# Reshaping a minibinder against an Actinomycetota transcriptional repressor

The surface this binder covers consists of a helix and the neighboring loops and strands, with a mix of charged, polar and aromatic side chains. It belongs to a transcriptional repressor from Actinomycetota, possibly a single domain of it. All structures and binding effects here are computed, and none is measured.

Target: MGEDLHRAVADRLDLDGQRYTSGRRTLVETLVGATRPLTAAEVVTESDLSQSSAYRNLSVLEGAGVVHRVSGTDEFARFELAEDLTDHHHHHLICESCGVVRDFTVPDALEESVDALASQVARSAGFEVRDHRLDLFGHCADCRSATQV

Starting binder, with 93 residues: RRLRRPNRRDVRDMERYFSEFIEQQYDDVRRRYRRRRGGDDDDDDDDELEDEIAMELFQNAERTIRRRFGPISLDDLMLLFMRPFEYFLRRRR

Here is the predicted structure of the unmutated complex.
């Protein structure tokens, strides 16, 4: 996290006719500090914002493209910073039992291999490919333990 | 009590209801909060006033929504409410 991030966020908000308030800065810092995408309720808990302020600011940040929703297998939306505001892709581990979503990253060499694959596929399909996501589905440690009789 | 996940049609219907409710009720609620703050619209602006209005509008609509669509979590309903609310505010600018 650095002043370059906050400048980029402020620029996006300005393009959307919004101000980068201290509450919105707090919310961005909360998401940067998280090790996984957070539900709106988790954002309220982790930030020092009132419930209404947190929920409304999430909506503003999402509308400006600063924050993106991440859908798991449950009905609860999760939020993280847009990938192009960070230095690298955050990929997701998704529990099919409880719906928890966790971030993971891969070594740069592996990301380069995925990018090379994406380029090859794009050429053969006639697509312009701009980005990729890797979601892995399974069961978290807690849910694996719960299935033991 | 078991919480319910809304399907796409339910989400669309809830957002439409919220949009219509906001259109109908926003000005009355805003006027009331402006009087309590003793003030000019332009003076104390903004996010804090709009946060208070959003919460009251949501609370006024929430009972009807839960009755119609079942036991959806309040947090999820509040999130669904905020999108139409922000859209409404952008149009009034």
């Amino acid at each position: 996290m650095g002043e370059d991030l906050h400048r980029a966020v402020a620029d996006r908000l300005d393009l959307d006719g919004q101000r980068y308030t201290s509450g919105r800065r707090t919310l961005v810092e909360t998401l940067v500090g998280a090790t996984r995408p957070l539900t709106a309720a988790e954002v309220v808990t982790e930030s020092d914002l009132s419930q209404s302020s947190a929920y409304r600011n999430l909506s503003v940040l999402e509308g400006a493209g600063v924050v993106h929703r991440v859908s798991g297998t449950d009905e609860f939306a999760r939020f993280e910073l847009a990938e192009d505001l960070t230095d690298h892709h955050h990929h997701h581990l998704i529990c099919e039992s409880c719906g928890v979503v966790r971030d993971f990253t891969v070594p740069d060499a592996l990301e380069e291999s995925v990018d090379a694959l994406a380029s090859q596929v794009a050429r053969s399909a006639g697509f312009e490919v701009r980005d990729h996501r890797l979601d892995l589905f399974g069961h978290c440690a807690d849910c694996r333990s719960a299935t033991q009789v | 009590r078991r919480l319910r996940r809304p399907n796409r049609r339910d989400v669309r219907d809830m957002e439409r209801y919220f949009s219509e409710f906001i259109e109908q009720q926003y000005d009355d609620v805003r006027r009331r909060y402006r009087r309590r703050r003793g003030g000019d619209d332009d003076d104390d602006d903004d996010d804090e006033l709009e946060d208070e209005i959003a919460m009251e509008l949501f609370q006024n609509a929430e009972r009807t929504i839960r009755r119609r669509f079942g036991p959806i979590s309040l947090d999820d309903l509040m999130l669904l409410f905020m999108r139409p609310f922000e859209y409404f505010l952008r149009r009034r600018r």

Each variant is made from, and compared with, the best design so far, called the reference. Mutations are always in the binder.

## Glu52Asp and Leu74Phe

Neither Glu52 in the binder's second helix nor Leu74 in its third touches the target steadily. What do a shorter acid and an aromatic ring do?

Result: Computed binding goes up, and this variant becomes the reference. Phe74 packs against target Gln51 and Tyr55, while Asp52 grazes target Ser52. The ring's added surface may explain the gain, though the mutations are not separated.

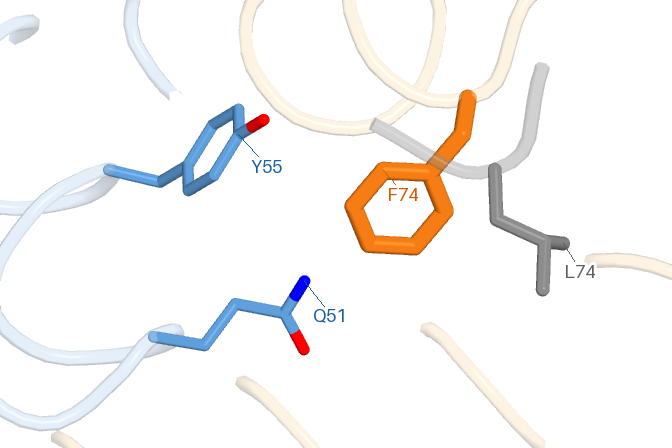
Leu74Phe beside target Gln51 and Tyr55, with the old side chain gray, the new one orange and target residues blue. The close-ups each come from a single predicted structure, whose polar contacts are dashed; some don't hold up in repeat predictions, and the text doesn't count them.

## Asp75Leu

Asp75, in the third helix, rests against target Tyr55 and hydrogen-bonds to it. How does a nonpolar residue of similar size fare?

Result: The mutation is predicted to be severely damaging, and no reliable binding arrangement emerges. Leucine's side chain cannot form that hydrogen bond, which probably helps position the binder.

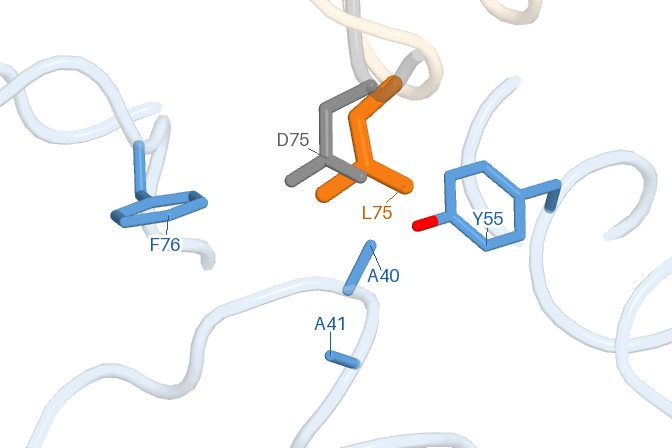
Asp75Leu laid onto the earlier pose, near target Ala40, Ala41, Tyr55 and Phe76.

## Arg5Tyr and Met82Gln

The binder's loop residue Arg5 hydrogen-bonds to the backbone of target Asp74. Met82, in the third helix, lies against target Tyr55, Arg56 and Ser59. What follows from changing both?

Result: The calculation strongly disfavors the pair. Tyr5 has no lasting contact, while Gln82 keeps methionine's neighbors. The lost bond, a polar amide in a packing position, or both could be responsible.

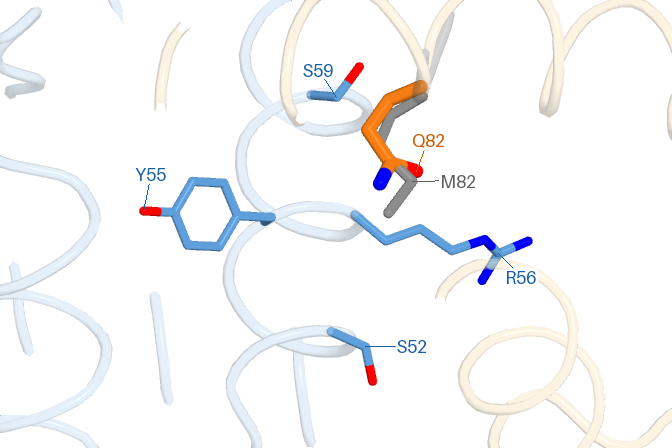
Met82Gln among target Ser52, Tyr55, Arg56 and Ser59.

## Leu3Ser and Asp51Leu

Leu3, in a loop, brushes target Glu75. Asp51, in the second helix, packs against target Ser52 and Ser53, hydrogen-bonds to the latter and forms a salt bridge with target Arg56. What if the two positions trade polarity?

Result: Computed binding drops sharply, leaving the binder's placement uncertain. Leucine at 51 plausibly deprives a polar patch of its hydrogen-bonding partner.

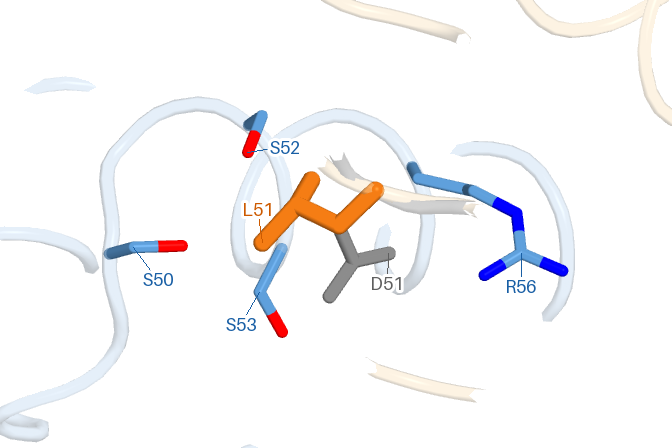
Asp51Leu laid onto the earlier pose, near target Ser50, Ser52, Ser53 and Arg56.

## Phe74Leu and Leu79Tyr

In the third helix, Phe74 covers target Gln51 and Tyr55, and Leu79 meets target Tyr55 and Phe79. What comes of moving the ring from 74 to 79?

Result: This variant is inferior by the score. Tyr79 hydrogen-bonds to target Glu62 and packs against target Arg69 and Phe79, while Leu74 only skims target Gln51. Both positions leave target Tyr55, which may outweigh the new contacts.

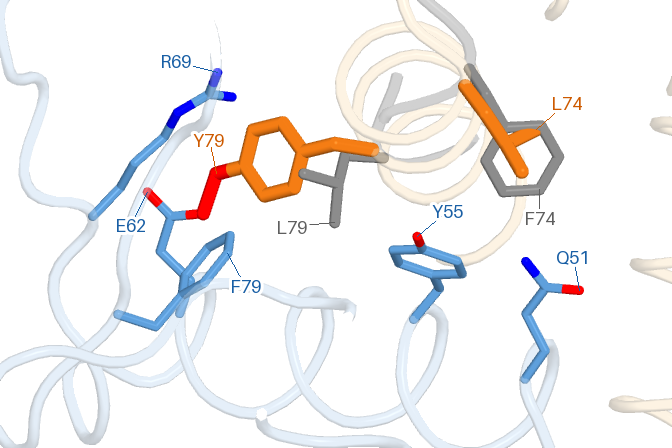
Leu79Tyr and Phe74Leu with target Gln51, Tyr55, Glu62, Arg69 and Phe79.

## Leu3Pro and Asp51Ser

Leu3 lightly touches target Glu75, and Asp51 engages target Ser52, Ser53 and Arg56. How do a rigid proline and a small hydroxyl compare?

Result: The predicted effect is positive, and both mutations enter the reference. Ser51 stays against the serines and hydrogen-bonds to target Arg56, and binder Asp52 gains a hydrogen bond to target Ser52. Pro3 still only brushes target Glu75. A small polar residue seems to suit 51 even without a salt bridge, although proline may contribute.

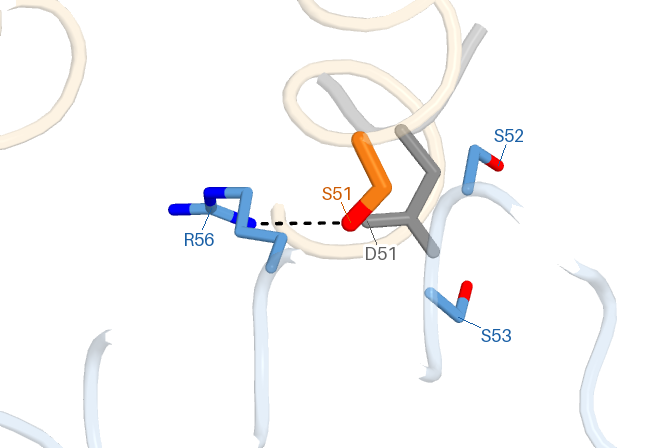
Asp51Ser beside target Ser52, Ser53 and Arg56.

## Glu48Leu and Leu79Ile

Glu48, in the second helix, hydrogen-bonds to target Ser53. Leu79 now contacts target Tyr55, Arg69 and Phe79. What is the effect of these nonpolar replacements?

Result: The variant is far inferior by the score. Leu48 hardly reaches target Ser53, Ile79 loses target Arg69, and binder Asp52 no longer bonds to target Ser52. Weaker bonding to the serines is a likely cost, and isoleucine's different branching may add to it.

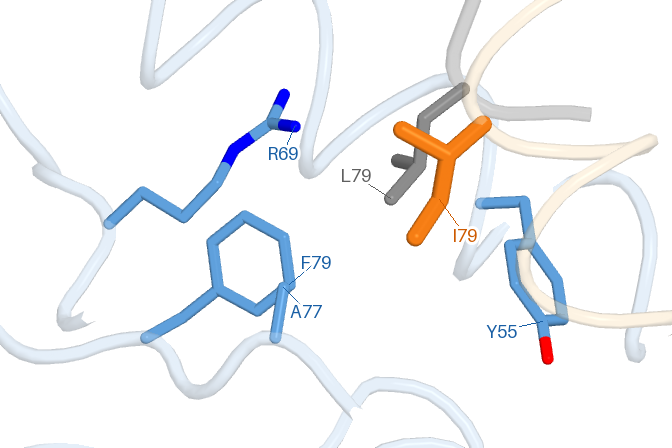
Leu79Ile with target Tyr55, Arg69, Ala77 and Phe79.

## Arg5Tyr

Arg5 still hydrogen-bonds to the backbone of target Asp74. What does tyrosine do here by itself?

Result: Computed binding goes down. Tyr5 merely grazes target Arg69. Elsewhere, binder Asp76 gains a salt bridge to that arginine, and binder Leu79 shifts from target Tyr55 to Ser59. Losing the backbone bond probably contributes to the decline.

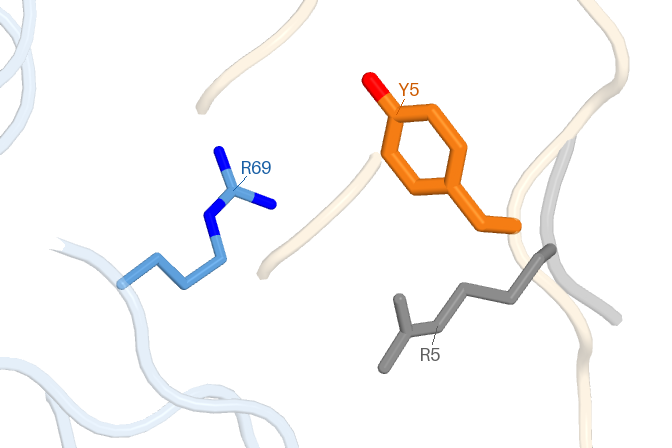
Arg5Tyr near target Arg69, with the old binder laid onto the new pose.

## Pro3Leu and Met82Gln

Pro3 sits lightly against target Glu75, and Met82 against target Tyr55, Arg56 and Ser59. How does glutamine fare when paired with the original leucine?

Result: The predicted effect is strongly negative. Leu3 touches as little as proline does, and Gln82 loses target Tyr55. Binder Ser51 also loses its bond to target Arg56, and binder Glu86 leaves target Val60. Glutamine, common to two large declines, is the likelier cause.

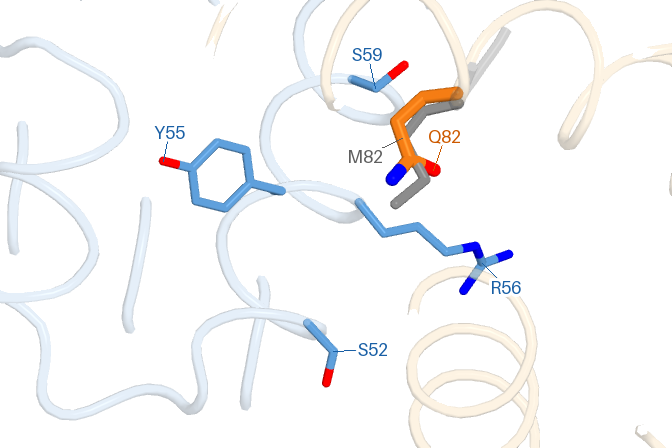
Met82Gln with target Ser52, Tyr55, Arg56 and Ser59.

## Phe74Val and Met82Phe

Phe74 and Met82 both lean on target Tyr55, with Met82 also reaching target Arg56 and Ser59. What happens when one shrinks and the other grows?

Result: The calculation heavily disfavors this variant. Val74 makes no steady contact, while Phe82 retains methionine's partners. Binder Leu79 leaves target Tyr55, and binder Arg5 loses its backbone bond. Thinner packing around the tyrosine is one possible reason.

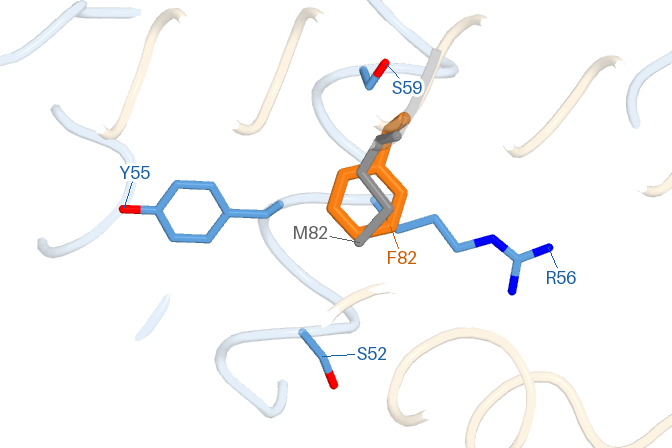
Met82Phe among target Ser52, Tyr55, Arg56 and Ser59.

## Arg5Gln and Ala54Ser

Arg5 bonds to the backbone of target Asp74, whereas Ala54, in the second helix, has no regular target partner. What do two neutral polar residues bring?

Result: The pair is predicted to be damaging. Gln5 loses contact, Ser54 just brushes target Arg56, and binder Asp52 loses its hydrogen bond. Glutamine may lack the reach or charge that suits the target's acidic loop.

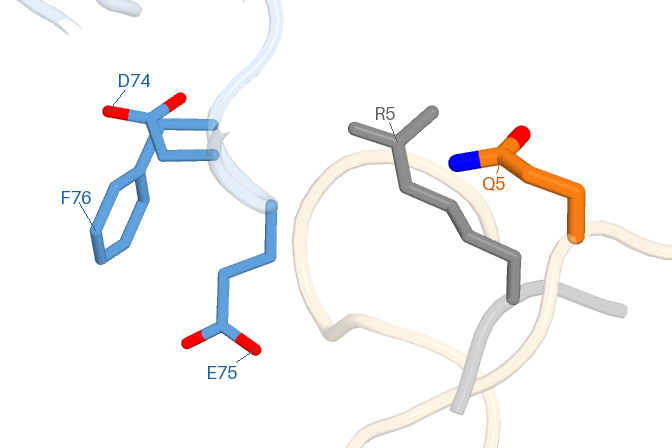
Arg5Gln near target Asp74, Glu75 and Phe76.

## Glu50Lys and Ser51Met

In the second helix, Glu50 grazes target Arg56, while Ser51 hydrogen-bonds to it and packs against target Ser52 and Ser53. How is a charge reversal plus a longer side chain received?

Result: Computed binding falls steeply, with no dependable pose. Lysine may repel the arginine, and methionine, like leucine earlier, is probably too bulky and nonpolar for 51.

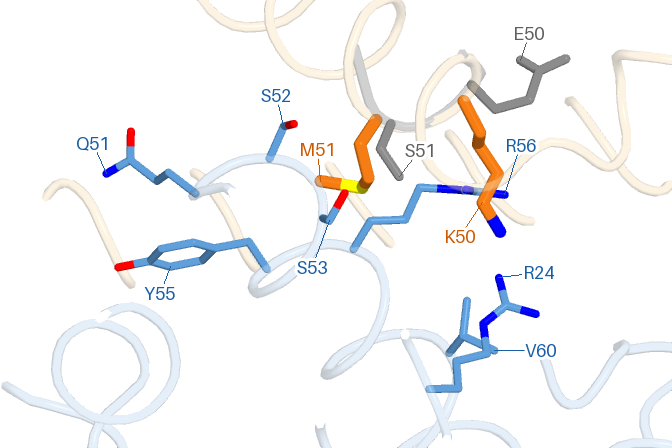
Ser51Met and Glu50Lys laid onto the earlier pose, near target Arg24, Ser52, Ser53 and Arg56.

## Arg2Lys and Met82Asp

The loop residue Arg2 has no lasting target contact, while Met82 packs against target Tyr55, Arg56 and Ser59. What do lysine and aspartate make of these positions?

Result: The variant is strongly disfavored, and the complex cannot be modelled confidently. Arg2Lys is conservative, so suspicion falls on Asp82, which is short and costly to bury even near an arginine.

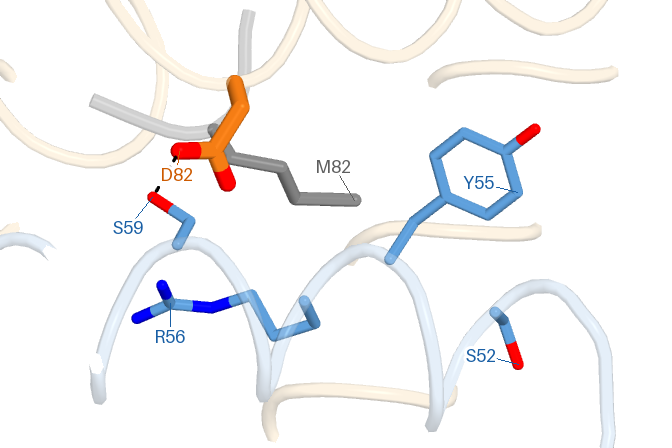
Met82Asp with target Ser52, Tyr55, Arg56 and Ser59.

## Phe74Tyr and Glu86Arg

Phe74 rests on target Tyr55. Glu86, also in the third helix, packs against target Arg56 and Val60 and forms a salt bridge with the arginine. What do an added hydroxyl and an opposite charge do?

Result: The predicted damage is large, and no trustworthy pose remains. Arg86 would replace attraction to target Arg56 with repulsion. The share due to Tyr74 is unknown.

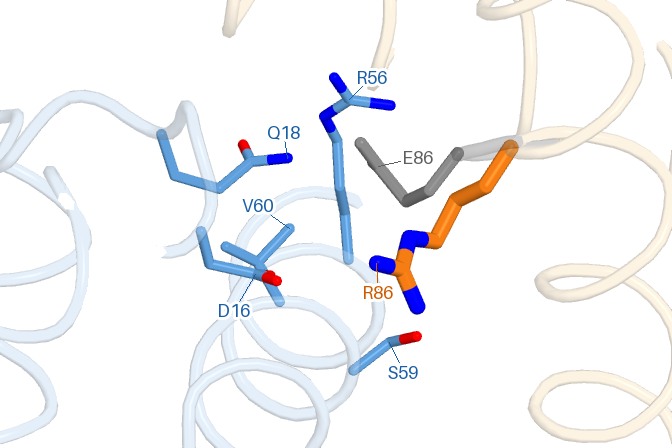
Glu86Arg with target Asp16, Gln18, Arg56, Ser59 and Val60.

## Ala54Ile and Met82Phe

Ala54 makes no steady target contact, and Met82 lies along target Tyr55, Arg56 and Ser59. What if both become bulkier?

Result: By the score this variant is much inferior, and its placement is unresolved. Crowding between the binder's helices or against the target is conceivable, but no contacts are available to confirm it.

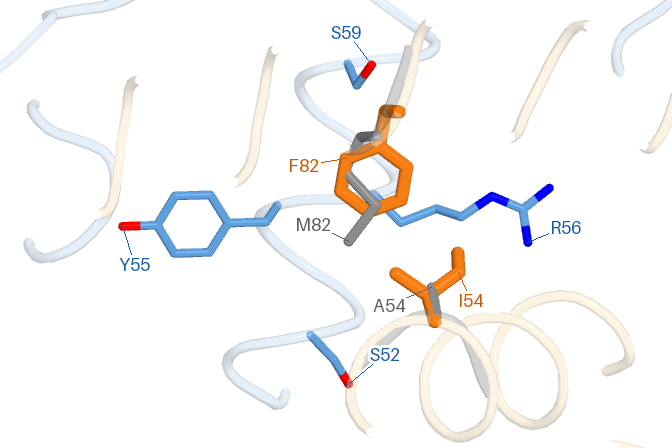
Met82Phe and Ala54Ile near target Ser52, Tyr55, Arg56 and Ser59.

## Met55Leu and Glu86Lys

Met55, in the second helix, packs against target Gln51 and Ser52, while Glu86 pairs with target Arg56. How do leucine and lysine perform?

Result: Computed binding goes far down, without a convincing pose. A positive charge at 86 again accompanies a large loss, suggesting repulsion from the arginine, though Leu55 may also matter.

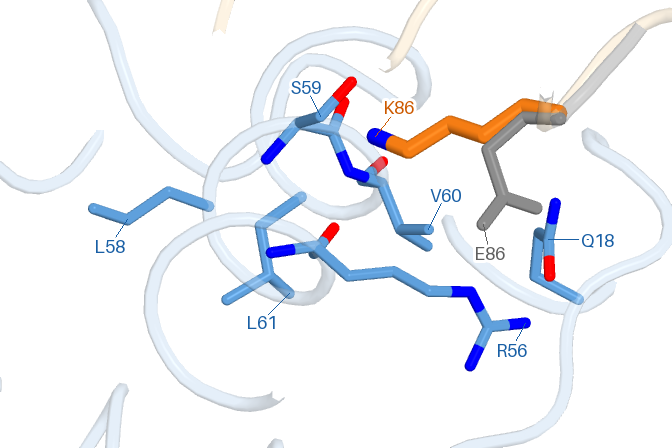
Glu86Lys laid onto the earlier pose, near target Gln18, Arg56, Ser59 and Val60.

## Met78Val

Met78, in the third helix, packs against target Tyr55. What does a shorter, branched side chain do?

Result: The mutation is predicted to be advantageous and joins the reference. Val78 keeps the tyrosine contact, which binder Met55 gains and binder Met82 gives up. Binder Glu86 adds a hydrogen bond to target Gln18. The compact valine may let its neighbors settle more closely.

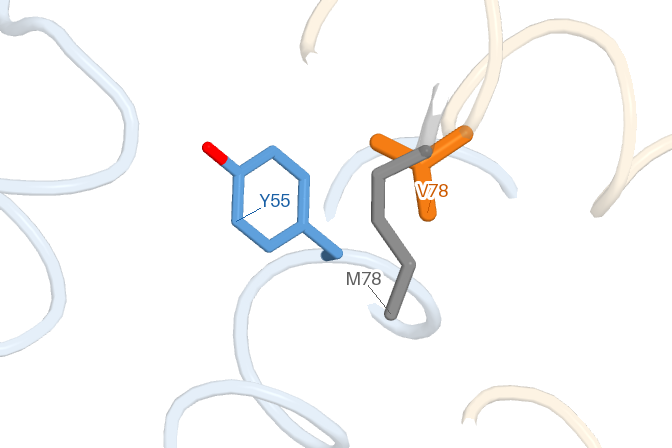
Met78Val against target Tyr55.

## Met55Phe and Ile72Phe

Met55 now contacts target Ser52 and Tyr55, while Ile72, in a loop, has no steady target partner. What do two more rings do?

Result: The pair is predicted to be tolerated, with essentially no change, so the reference stays. Phe55 adds target Gln51 to its contacts, and Phe72 remains unengaged. The contacts do not explain why the extra packing brings no net gain.

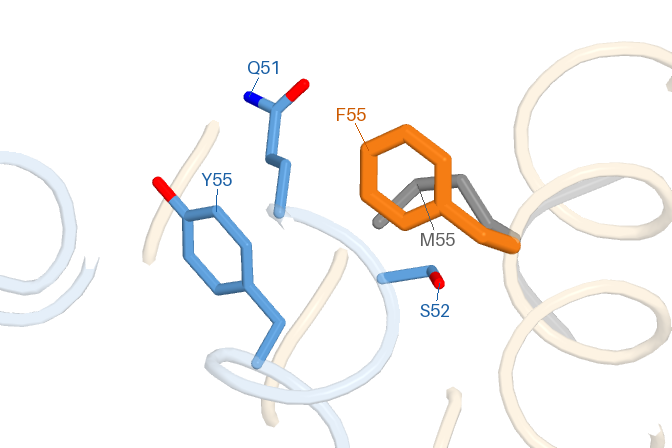
Met55Phe with target Gln51, Ser52 and Tyr55.

## The final design

The best design carries Leu3Pro, Asp51Ser, Glu52Asp, Leu74Phe and Met78Val. It is far superior to the start by the score, and its interface is predicted with confidence.

Final binder: RRPRRPNRRDVRDMERYFSEFIEQQYDDVRRRYRRRRGGDDDDDDDDELESDIAMELFQNAERTIRRRFGPISFDDLVLLFMRPFEYFLRRRR

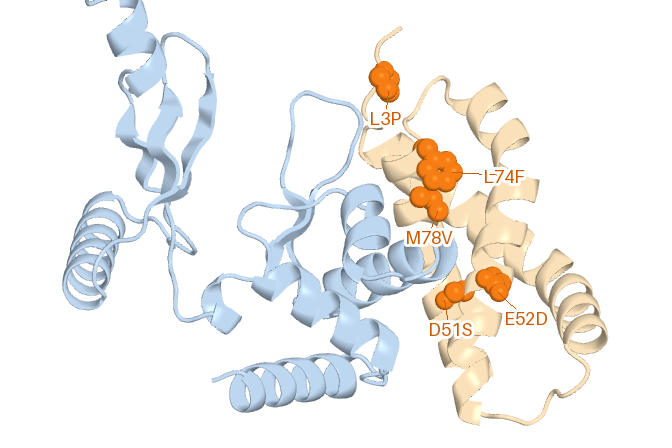
The final complex, with the target pale blue, the binder pale orange and side chains that differ from the start as orange spheres.

## What this target wants from a binder

The predictions favor surrounding target Tyr55 with nonpolar binder residues: aromatic Phe74, compact Val78, Leu79, and methionine or phenylalanine at 55. Binder Asp75 supplies a hydrogen bond there, and leucine is a poor substitute.

Around target Arg56 they favor acidic partners, binder Asp47 and Glu86, with packing from binder Met82 and Phe85. Target Ser52 and Ser53 suit polar binder residues such as Glu48, Ser51 and Asp52. At the edge, binder Arg90 pairs with target Asp16. Arginine is also preferred at binder position 5, although its backbone bond is not seen in the final model.

The calculations advise against positive charge at binder positions 50 and 86, large nonpolar residues at 51, smaller residues at 74, and glutamine, aspartate or phenylalanine at 82. These warnings come from paired mutations, so individual effects remain inferences, and Asp47, Phe85 and Arg90 are never varied.